Substitutions in a minibinder against an AcrR family transcriptional regulator

The target is an AcrR family transcriptional regulator from Actinomycetes.

Target sequence: MSRRHGEELESAILQAAWDELVEVGYAKLTMESVAVRAGTSKPVIYRRWPGRAELVLAAWRRRVPREGDLPDTGNLRADLLTLLERTLHRFDDTPRDVLAGLMTETFRDPEVFALLLKQIAAATHRPSIETIVGRAVERGEIRPVELTARAARLPLDLIRVEAAFYHREITEKTITEIVDDVFLPLLRGLAR

Starting binder sequence: EELSSKEVKKNLIEQLKKRLANDDGDETLEEFLEELLELIEKTSPDEVEKAAADFIINYLIVD

The predicted pose of the binder on its target:
């Protein structure tokens, strides 16, 4: 019987952990059930992740947005809309009740909560807005603009406010208003 | 032994303050952690776990 490569095995374990989390929730997830789903053994998993909190947080980190496929169509408005529409889809696809259970369990163990904070820190803020705007400037679509960190994060922060504090459904209308009525006018005002 | 909601809130505040004492130079992360700490400090023990969880999840979805 051939052994899987380290990266392929690790990916299979993390996928199994995520699938188990979504299916049964964090409270019922066990290292054994993940091992069975991944087609491996508990000792193999324990070698990489000392406990189920570490395993599940690693599985979730795998799903956090990473550098890469930023929209790059040659059109500033289209790229901004696409970026924010991807965020809307992530809100729709996120099993929030399952993740809330995980968060509550991490909060009750200071060492695990410290690991969560480490994972959040390692998920480096991607300068997605700055990159998209910079490309528009480079191709001459808009004049040079200098964005403060606050200005650059504004579209994403507005989505966060809608989701976190107003408990509103975020729609394509919300995204269109943020781009057309808030951020593009801001860029035009800042452009010199 | 199971921790009370007050103990959980106290531990969260302590861990966040420890993390903020680190100088990462990441202004966006620092602002997130400060906002989370402020949220937790003003939220009653009965509500703090849900509020903190929602705040963290929303941060990670958008990023």
């Amino acid at each position: 019987m051939s052994r899987r490569h380290g990266e392929e095995l690790e990916s299979a374990i993390l996928q199994a952990a995520w699938d188990e989390l979504v299916e049964v929730g964090y409270a019922k997830l066990t290292m054994e059930s993940v091992a069975v789903r991944a087609g491996t053994s508990k000792p193999v998993i324990y070698r990489r992740w000392p406990g189920r909190a570490e395993l599940v947080l690693a599985a979730w980190r795998r799903r956090v947005p990473r550098e890469g496929d930023l929209p790059d169509t040659g059109n500033l408005r289209a790229d901004l809309l696409t970026l924010l529409e991807r965020t809307l889809h992530r809100f729709d696809d996120t099993p929030r009740d399952v993740l809330a259970g995980l968060m509550t369990e991490t909060f009750r163990d200071p060492e695990v909560f410290a690991l969560l904070l480490k994972q959040i820190a390692a998920a480096t803020h991607r300068p997605s807005i700055e990159t998209i705007v910079g490309r528009a400037v480079e191709r001459g679509e808009i004049r040079p603009v200098e964005l403060t960190a606050r200005a650059a994060r504004l579209p994403l922060d507005l989505i966060r406010v809608e989701a976190a504090f107003y408990h509103r459904e975020i729609t394509e209308k919300t995204i269109t208003e943020i781009v057309d009525d808030v951020f593009l006018p801001l860029l035009r005002g800042l452009a010199r | 032994e199971e921790l009370s909601s007050k103990e959980v809130k106290k531990n969260l505040i302590e861990q966040l303050k420890k993390r903020l004492a680190n100088d990462d130079g990441d202004e966006t992360l620092e602002e997130f952690l400060e906002e989370l700490l402020e949220l937790i400090e003003k939220t009653s023990p009965d509500e703090v776990e849900k509020a903190a969880a929602d705040f963290i999840i929303n941060y990670l979805i958008v990023d």

All structures and binding effects given here come from a prediction model, and none from laboratory measurement.

Trial 1. Assuming the binder acquires p.Leu12Lys and p.Gln15Arg, the complex is predicted to be much less stable. In the baseline, Leu12 lies against target Phe107 and Phe113, and Gln15 against target Pro110 and Phe113. The variant cannot be placed reliably, perhaps because this nonpolar patch accommodates charges poorly.

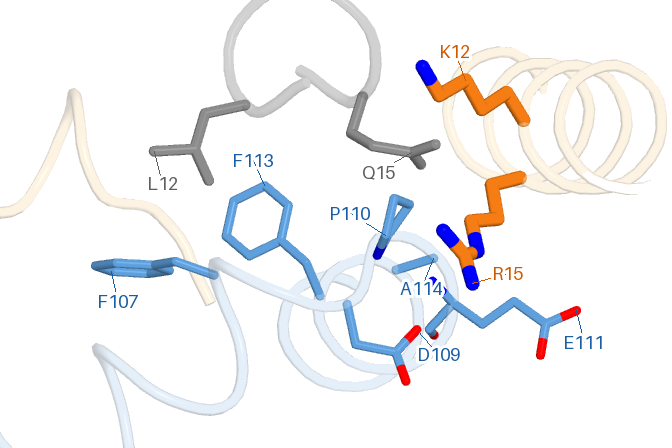
p.Leu12Lys and p.Gln15Arg, overlaid on the baseline pose near target Phe107, Pro110 and Phe113, with old side chains gray, new ones orange and target residues blue. Dashes in these pictures mark polar contacts in a single prediction; some don't hold up in repeat predictions, and the text doesn't count them.

Trial 2. The p.Glu2Asp, p.Glu49Asp variant receives a computed verdict of strongly detrimental. Binder position 2 loses a marginal contact with target Arg108. Asp49 keeps the salt bridge to Arg108 but touches target Thr104 instead of Phe107, suggesting that reach matters here as well as charge.

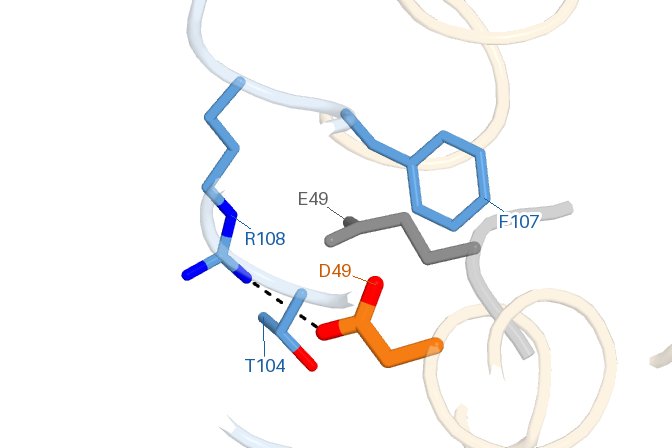
p.Glu49Asp beside target Thr104, Phe107 and Arg108.

Trial 3. If edited by p.Leu12Tyr, p.Asp54Trp and p.Tyr59Lys, the binder is expected to bind far less strongly. The substitutions alter Leu12's contact with the target phenylalanines, remove the charge pairing Asp54 with target Arg96, and replace a ring lying against target Ile120 and Arg160. No dependable pose emerges to separate their effects.

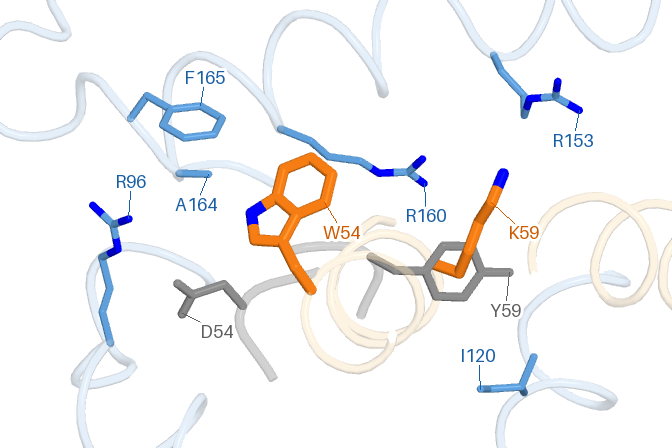
p.Tyr59Lys and p.Asp54Trp with target Arg96, Ile120 and Arg160.

Trial 4. For p.Asp54Gly with p.Ile57Met, the predicted effect on binding is unfavorable. Met57 keeps isoleucine's target partners, Trp60, Leu99, Ala100 and Met103, while Gly54 gives up the salt bridge to target Arg96. That loss may contribute, as may glycine's tendency to loosen a helix.

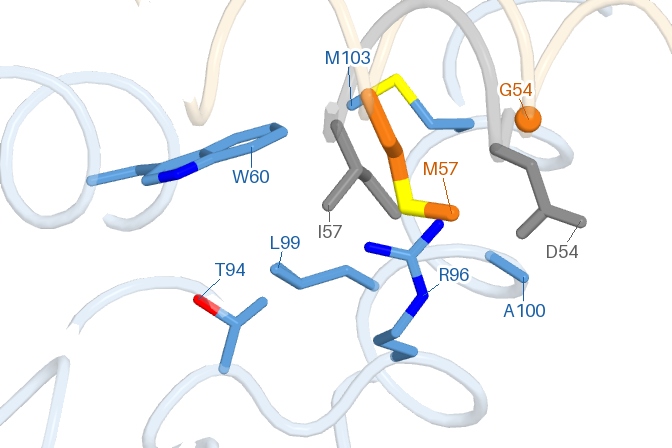
p.Ile57Met and p.Asp54Gly with target Trp60, Arg96, Leu99 and Met103.

Trial 5. With p.Val8Lys and p.Val62Ile, the modelled complex is much less stable. Val8 rests against target Phe107 and Arg108, whereas Lys8 finds no lasting partner, and other contacts along the binder's first helix fall away. Ile62 loses target Thr87 but keeps Phe91, Leu156 and Arg160. A lysine repelled by Arg108 is a plausible cause.

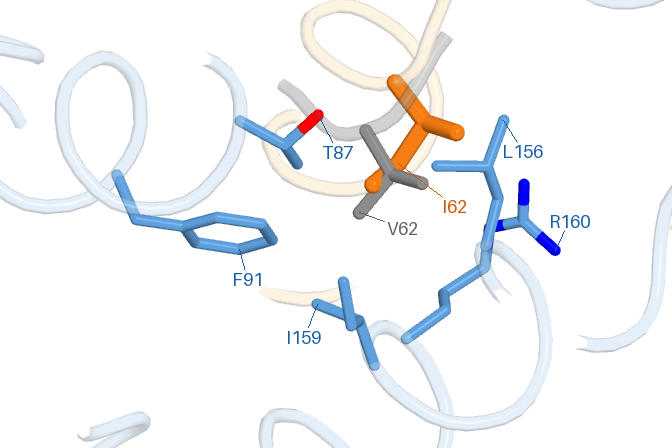
p.Val62Ile among target Thr87, Phe91, Leu156 and Arg160.

Trial 6. The computed verdict on p.Ile57Leu with p.Leu60Asp is inconsequential, and the baseline stays. Leu57 trades target Trp60 for Arg96. Binder position 60 leaves target Trp60 and Ile120, and its aspartate hydrogen-bonds to target Ser128. The new polar contacts may offset the lost hydrophobic ones.

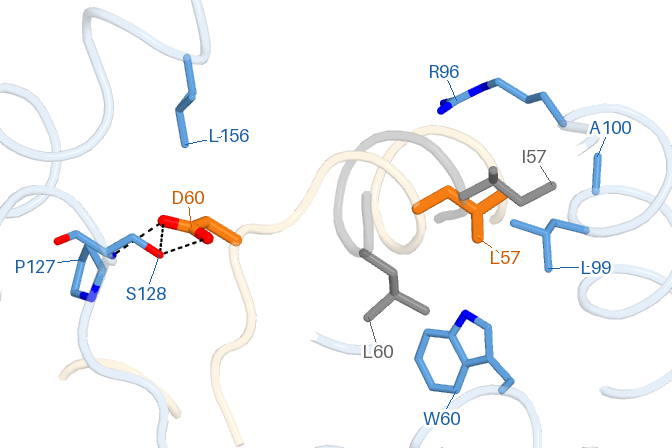
p.Ile57Leu and p.Leu60Asp with target Trp60, Arg96, Ser128 and Leu156.

Trial 7. Edited by p.Val8Met and p.Glu49Arg, the binder is predicted to bind far less strongly. Both original residues touch target Phe107 and Arg108, and the variant has no trustworthy pose. Arg49 puts a positive charge where Glu49 pairs with Arg108, so repulsion is likely, though Met8 may also contribute.

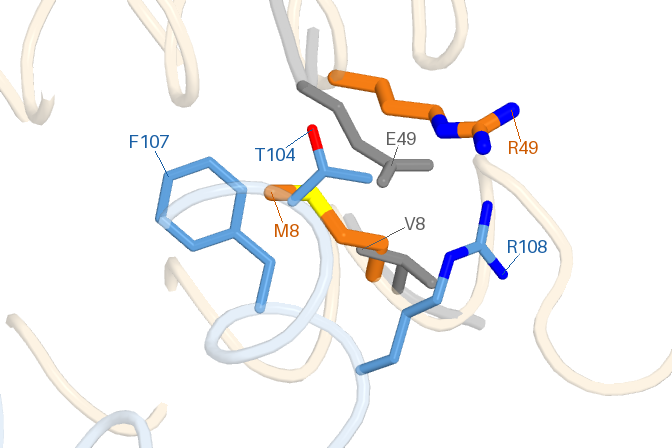
p.Glu49Arg and p.Val8Met, overlaid on the baseline pose near target Thr104, Phe107 and Arg108.

Trial 8. For p.Leu3Met with p.Leu60Met, the computed call is favorable. Met3 stays against target Arg108 but loses leucine's backbone hydrogen bond to it. Met60 retains target Trp60 and Ile120 and also reaches Val64 and Ala123. Its longer, flexible chain probably fills this hydrophobic site better, although neither substitution is tested alone. Both enter the baseline.

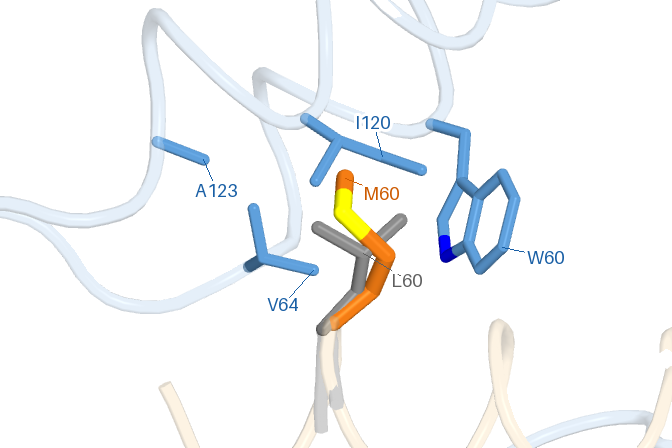
p.Leu60Met among target Trp60, Val64, Ile120 and Ala123.

Trial 9. Assuming the binder acquires p.Glu31Ser, p.Glu38Ser and p.Asn58Asp, the complex is expected to be about as stable as before. Ser31 forfeits salt bridges to target Arg150 and Arg153, and position 38 has no persistent partner either way. Asp58 turns a hydrogen bond with target Arg96 into a salt bridge and touches Phe91, possibly compensating. The baseline is unchanged.

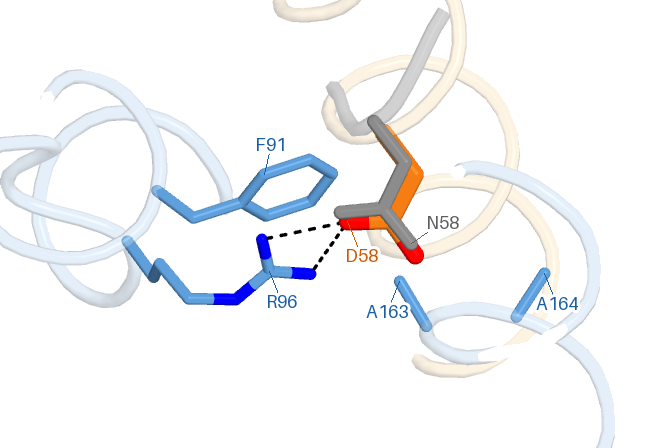
p.Asn58Asp beside target Phe91 and Arg96.

Trial 10. The p.Tyr59Phe, p.Val62Thr variant is computed to be inconsequential and is not kept. Phe59 holds target Ile120 but loses Thr124 and Arg160. Thr62 gives up target Leu156 and Ile159 while hydrogen-bonding to Arg160, so this site appears to accept a small polar residue.

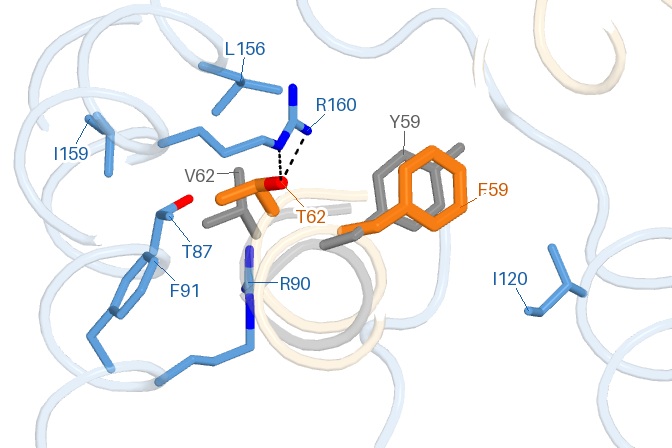
p.Val62Thr and p.Tyr59Phe with target Phe91, Ile120, Leu156 and Arg160.

Trial 11. If given p.Glu2Leu and p.Val62Ile, the binder is predicted to bind about as strongly, leaving the baseline in place. Leu2 drops a faint contact with target Arg108, and Ile62 loses target Thr87 and Ile159 but keeps Phe91, Leu156 and Arg160. This tolerance points toward Lys8 as the problem in trial 5, although the baselines differ.

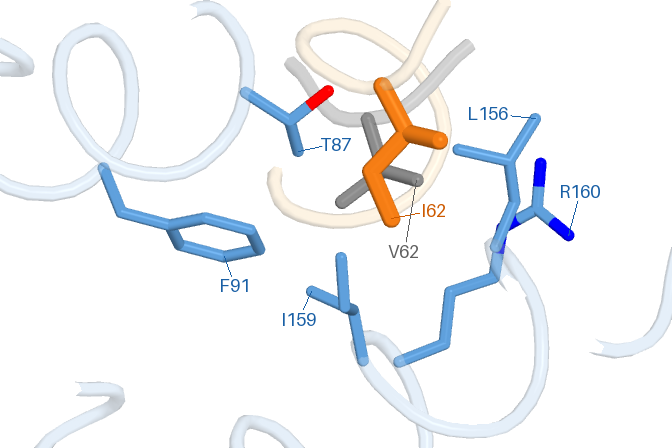
p.Val62Ile with target Phe91, Leu156, Ile159 and Arg160.

Trial 12. For p.Leu29Tyr, p.Asn58Asp and p.Val62Thr, the predicted effect is neutral, and none is carried forward. Tyr29 keeps target Ala121, trades Thr124 for Ile120 and hydrogen-bonds to the backbone of target Leu117. Asp58 and Thr62 again engage target Arg96 and Arg160, but binder Ile56 and Met60 lose nonpolar contacts, perhaps cancelling any gain.

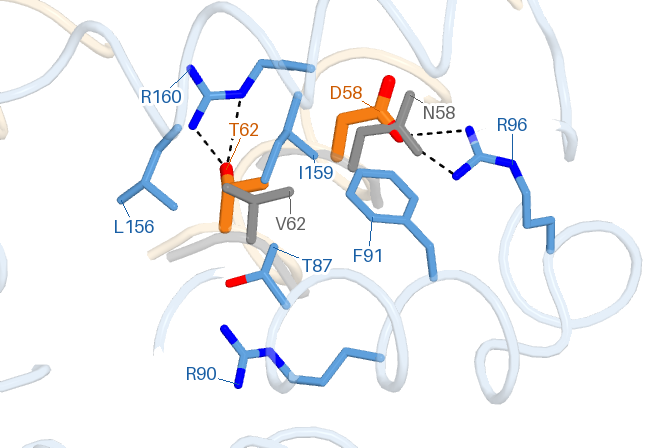
p.Val62Thr and p.Asn58Asp with target Phe91, Arg96 and Arg160.

Trial 13. With p.Asp26Phe, p.Glu31Asn and p.Ala52Phe, the complex is predicted to be much less stable. In the baseline, Asp26 hydrogen-bonds to target Thr124 and His125, Glu31 pairs with target Arg150 and Arg153, and Ala52 sits against target Phe107. The variant's placement is unreliable. Crowding at position 52 is one possibility, particularly since trial 9 tolerates losing Glu31.

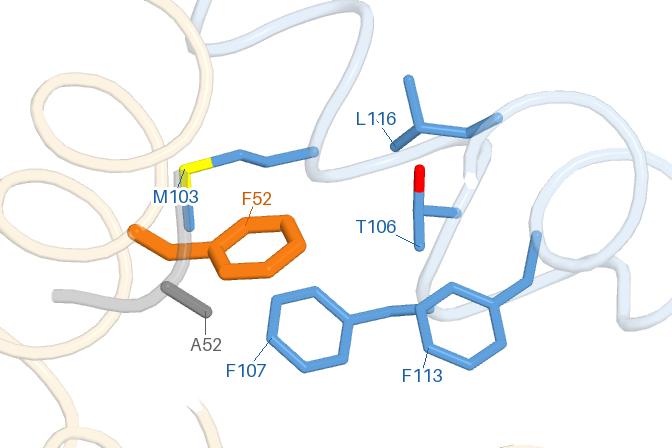
p.Ala52Phe near target Met103, Phe107 and Phe113.

Trial 14. The computed verdict on p.Asp26Asn, p.Ile61Ser and p.Asp63Gln is beneficial. Asn26 loses aspartate's hydrogen bonds and only grazes the target. Ser61 sheds isoleucine's packing against target Arg90, Phe91 and Thr94, but keeps the backbone hydrogen bond to Arg90 and adds a hydrogen bond to Thr94. Gln63 settles against target Val64, where Asp63 has only fleeting contacts. These new interactions may explain the gain, but credit cannot be divided. All three join the baseline.

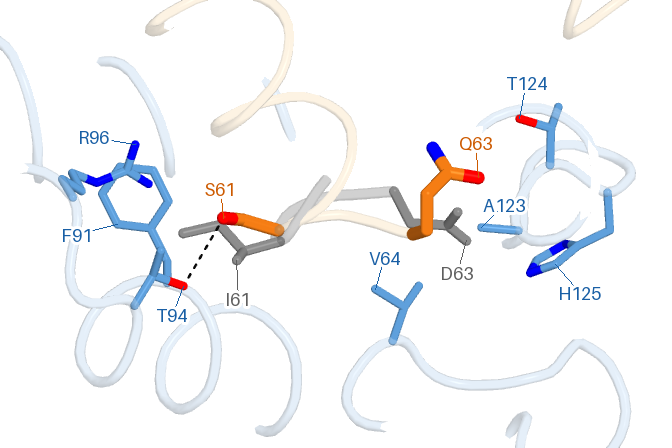
p.Asp63Gln and p.Ile61Ser with target Val64, Phe91 and Thr94.

Trial 15. If edited by p.Asn26Gln, p.Glu49Lys and p.Ala52Val, the binder is expected to bind far less strongly. No credible pose results. Asn26 has little contact to lose, so the likelier causes are Lys49 repelling target Arg108 and the branched Val52 crowding target Phe107.

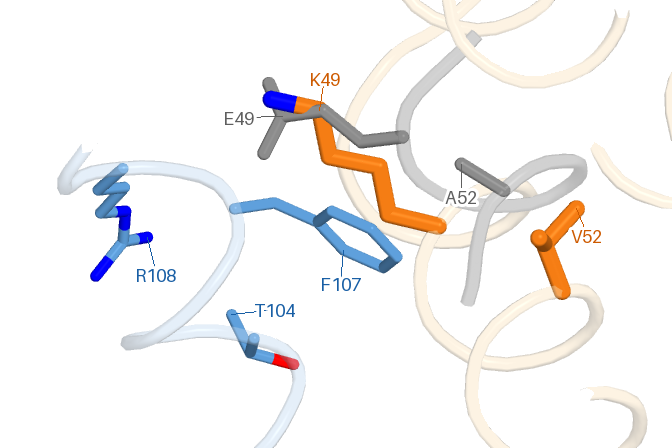
p.Glu49Lys and p.Ala52Val beside target Thr104, Phe107 and Arg108.

Trial 16. For p.Glu49Trp, p.Asn58Trp and p.Val62Trp, the computed call is strongly unfavorable. Trp49 touches target Met103, Thr104 and Phe107 but has no salt bridge to Arg108. Trp58 exchanges the hydrogen bond to target Arg96 for contacts around Phe91 and Ile159, and Trp62 leaves target Arg160 for Leu84, Thr87 and Leu156. The binder shifts and its first helix loses contacts, suggesting that the bulky rings displace it.

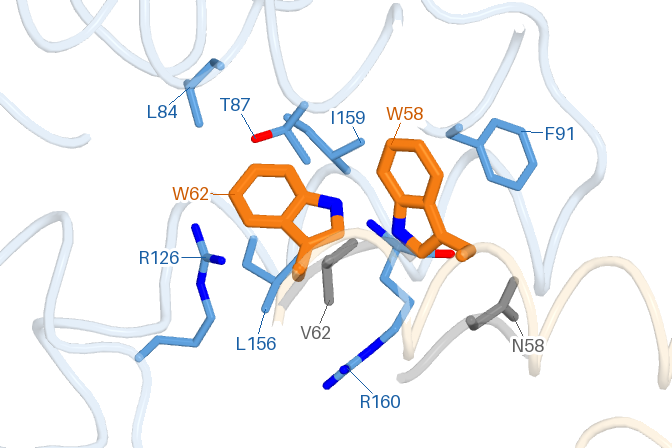
p.Val62Trp and p.Asn58Trp among target Leu84, Thr87, Phe91, Leu156 and Arg160.

The best design is the baseline from trial 14, carrying p.Leu3Met, p.Asp26Asn, p.Leu60Met, p.Ile61Ser and p.Asp63Gln. It is predicted to bind far better than the starting binder, with a confidently modelled interface.

Final binder sequence: EEMSSKEVKKNLIEQLKKRLANDDGNETLEEFLEELLELIEKTSPDEVEKAAADFIINYMSVQ

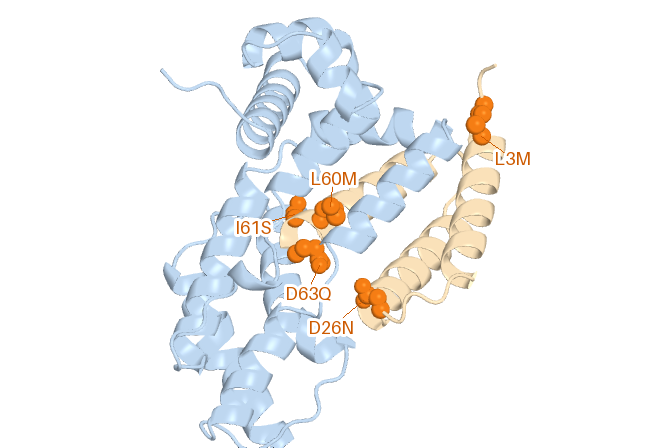
The final complex, with the target pale blue, the binder pale orange and side chains that differ from the start as orange spheres.

Since substitutions always come in groups, preferences at single positions remain inferences. Around target Phe107, Arg108 and Phe113, the predictions favor nonpolar Val8 and Leu12, a small Ala52, and Glu49, which supplies both negative charge and reach. Every variant altering one of these fares much worse.

Further along the binder's third helix, they favor an aliphatic residue at 57 against target Leu99 and Met103, an aromatic ring at 59 against target Ile120, and methionine at 60 between target Trp60, Val64, Ile120 and Ala123. Asparagine or aspartate at 58 suits target Arg96, serine at 61 suits target Thr94, and glutamine at 63 rests against target Val64. Position 62 accepts valine, isoleucine or threonine, and Asp54 is best retained.

The predictions argue against positive charges near target Arg108 and Phe113, larger residues at binder position 52, and tryptophans introduced together at 49, 58 and 62.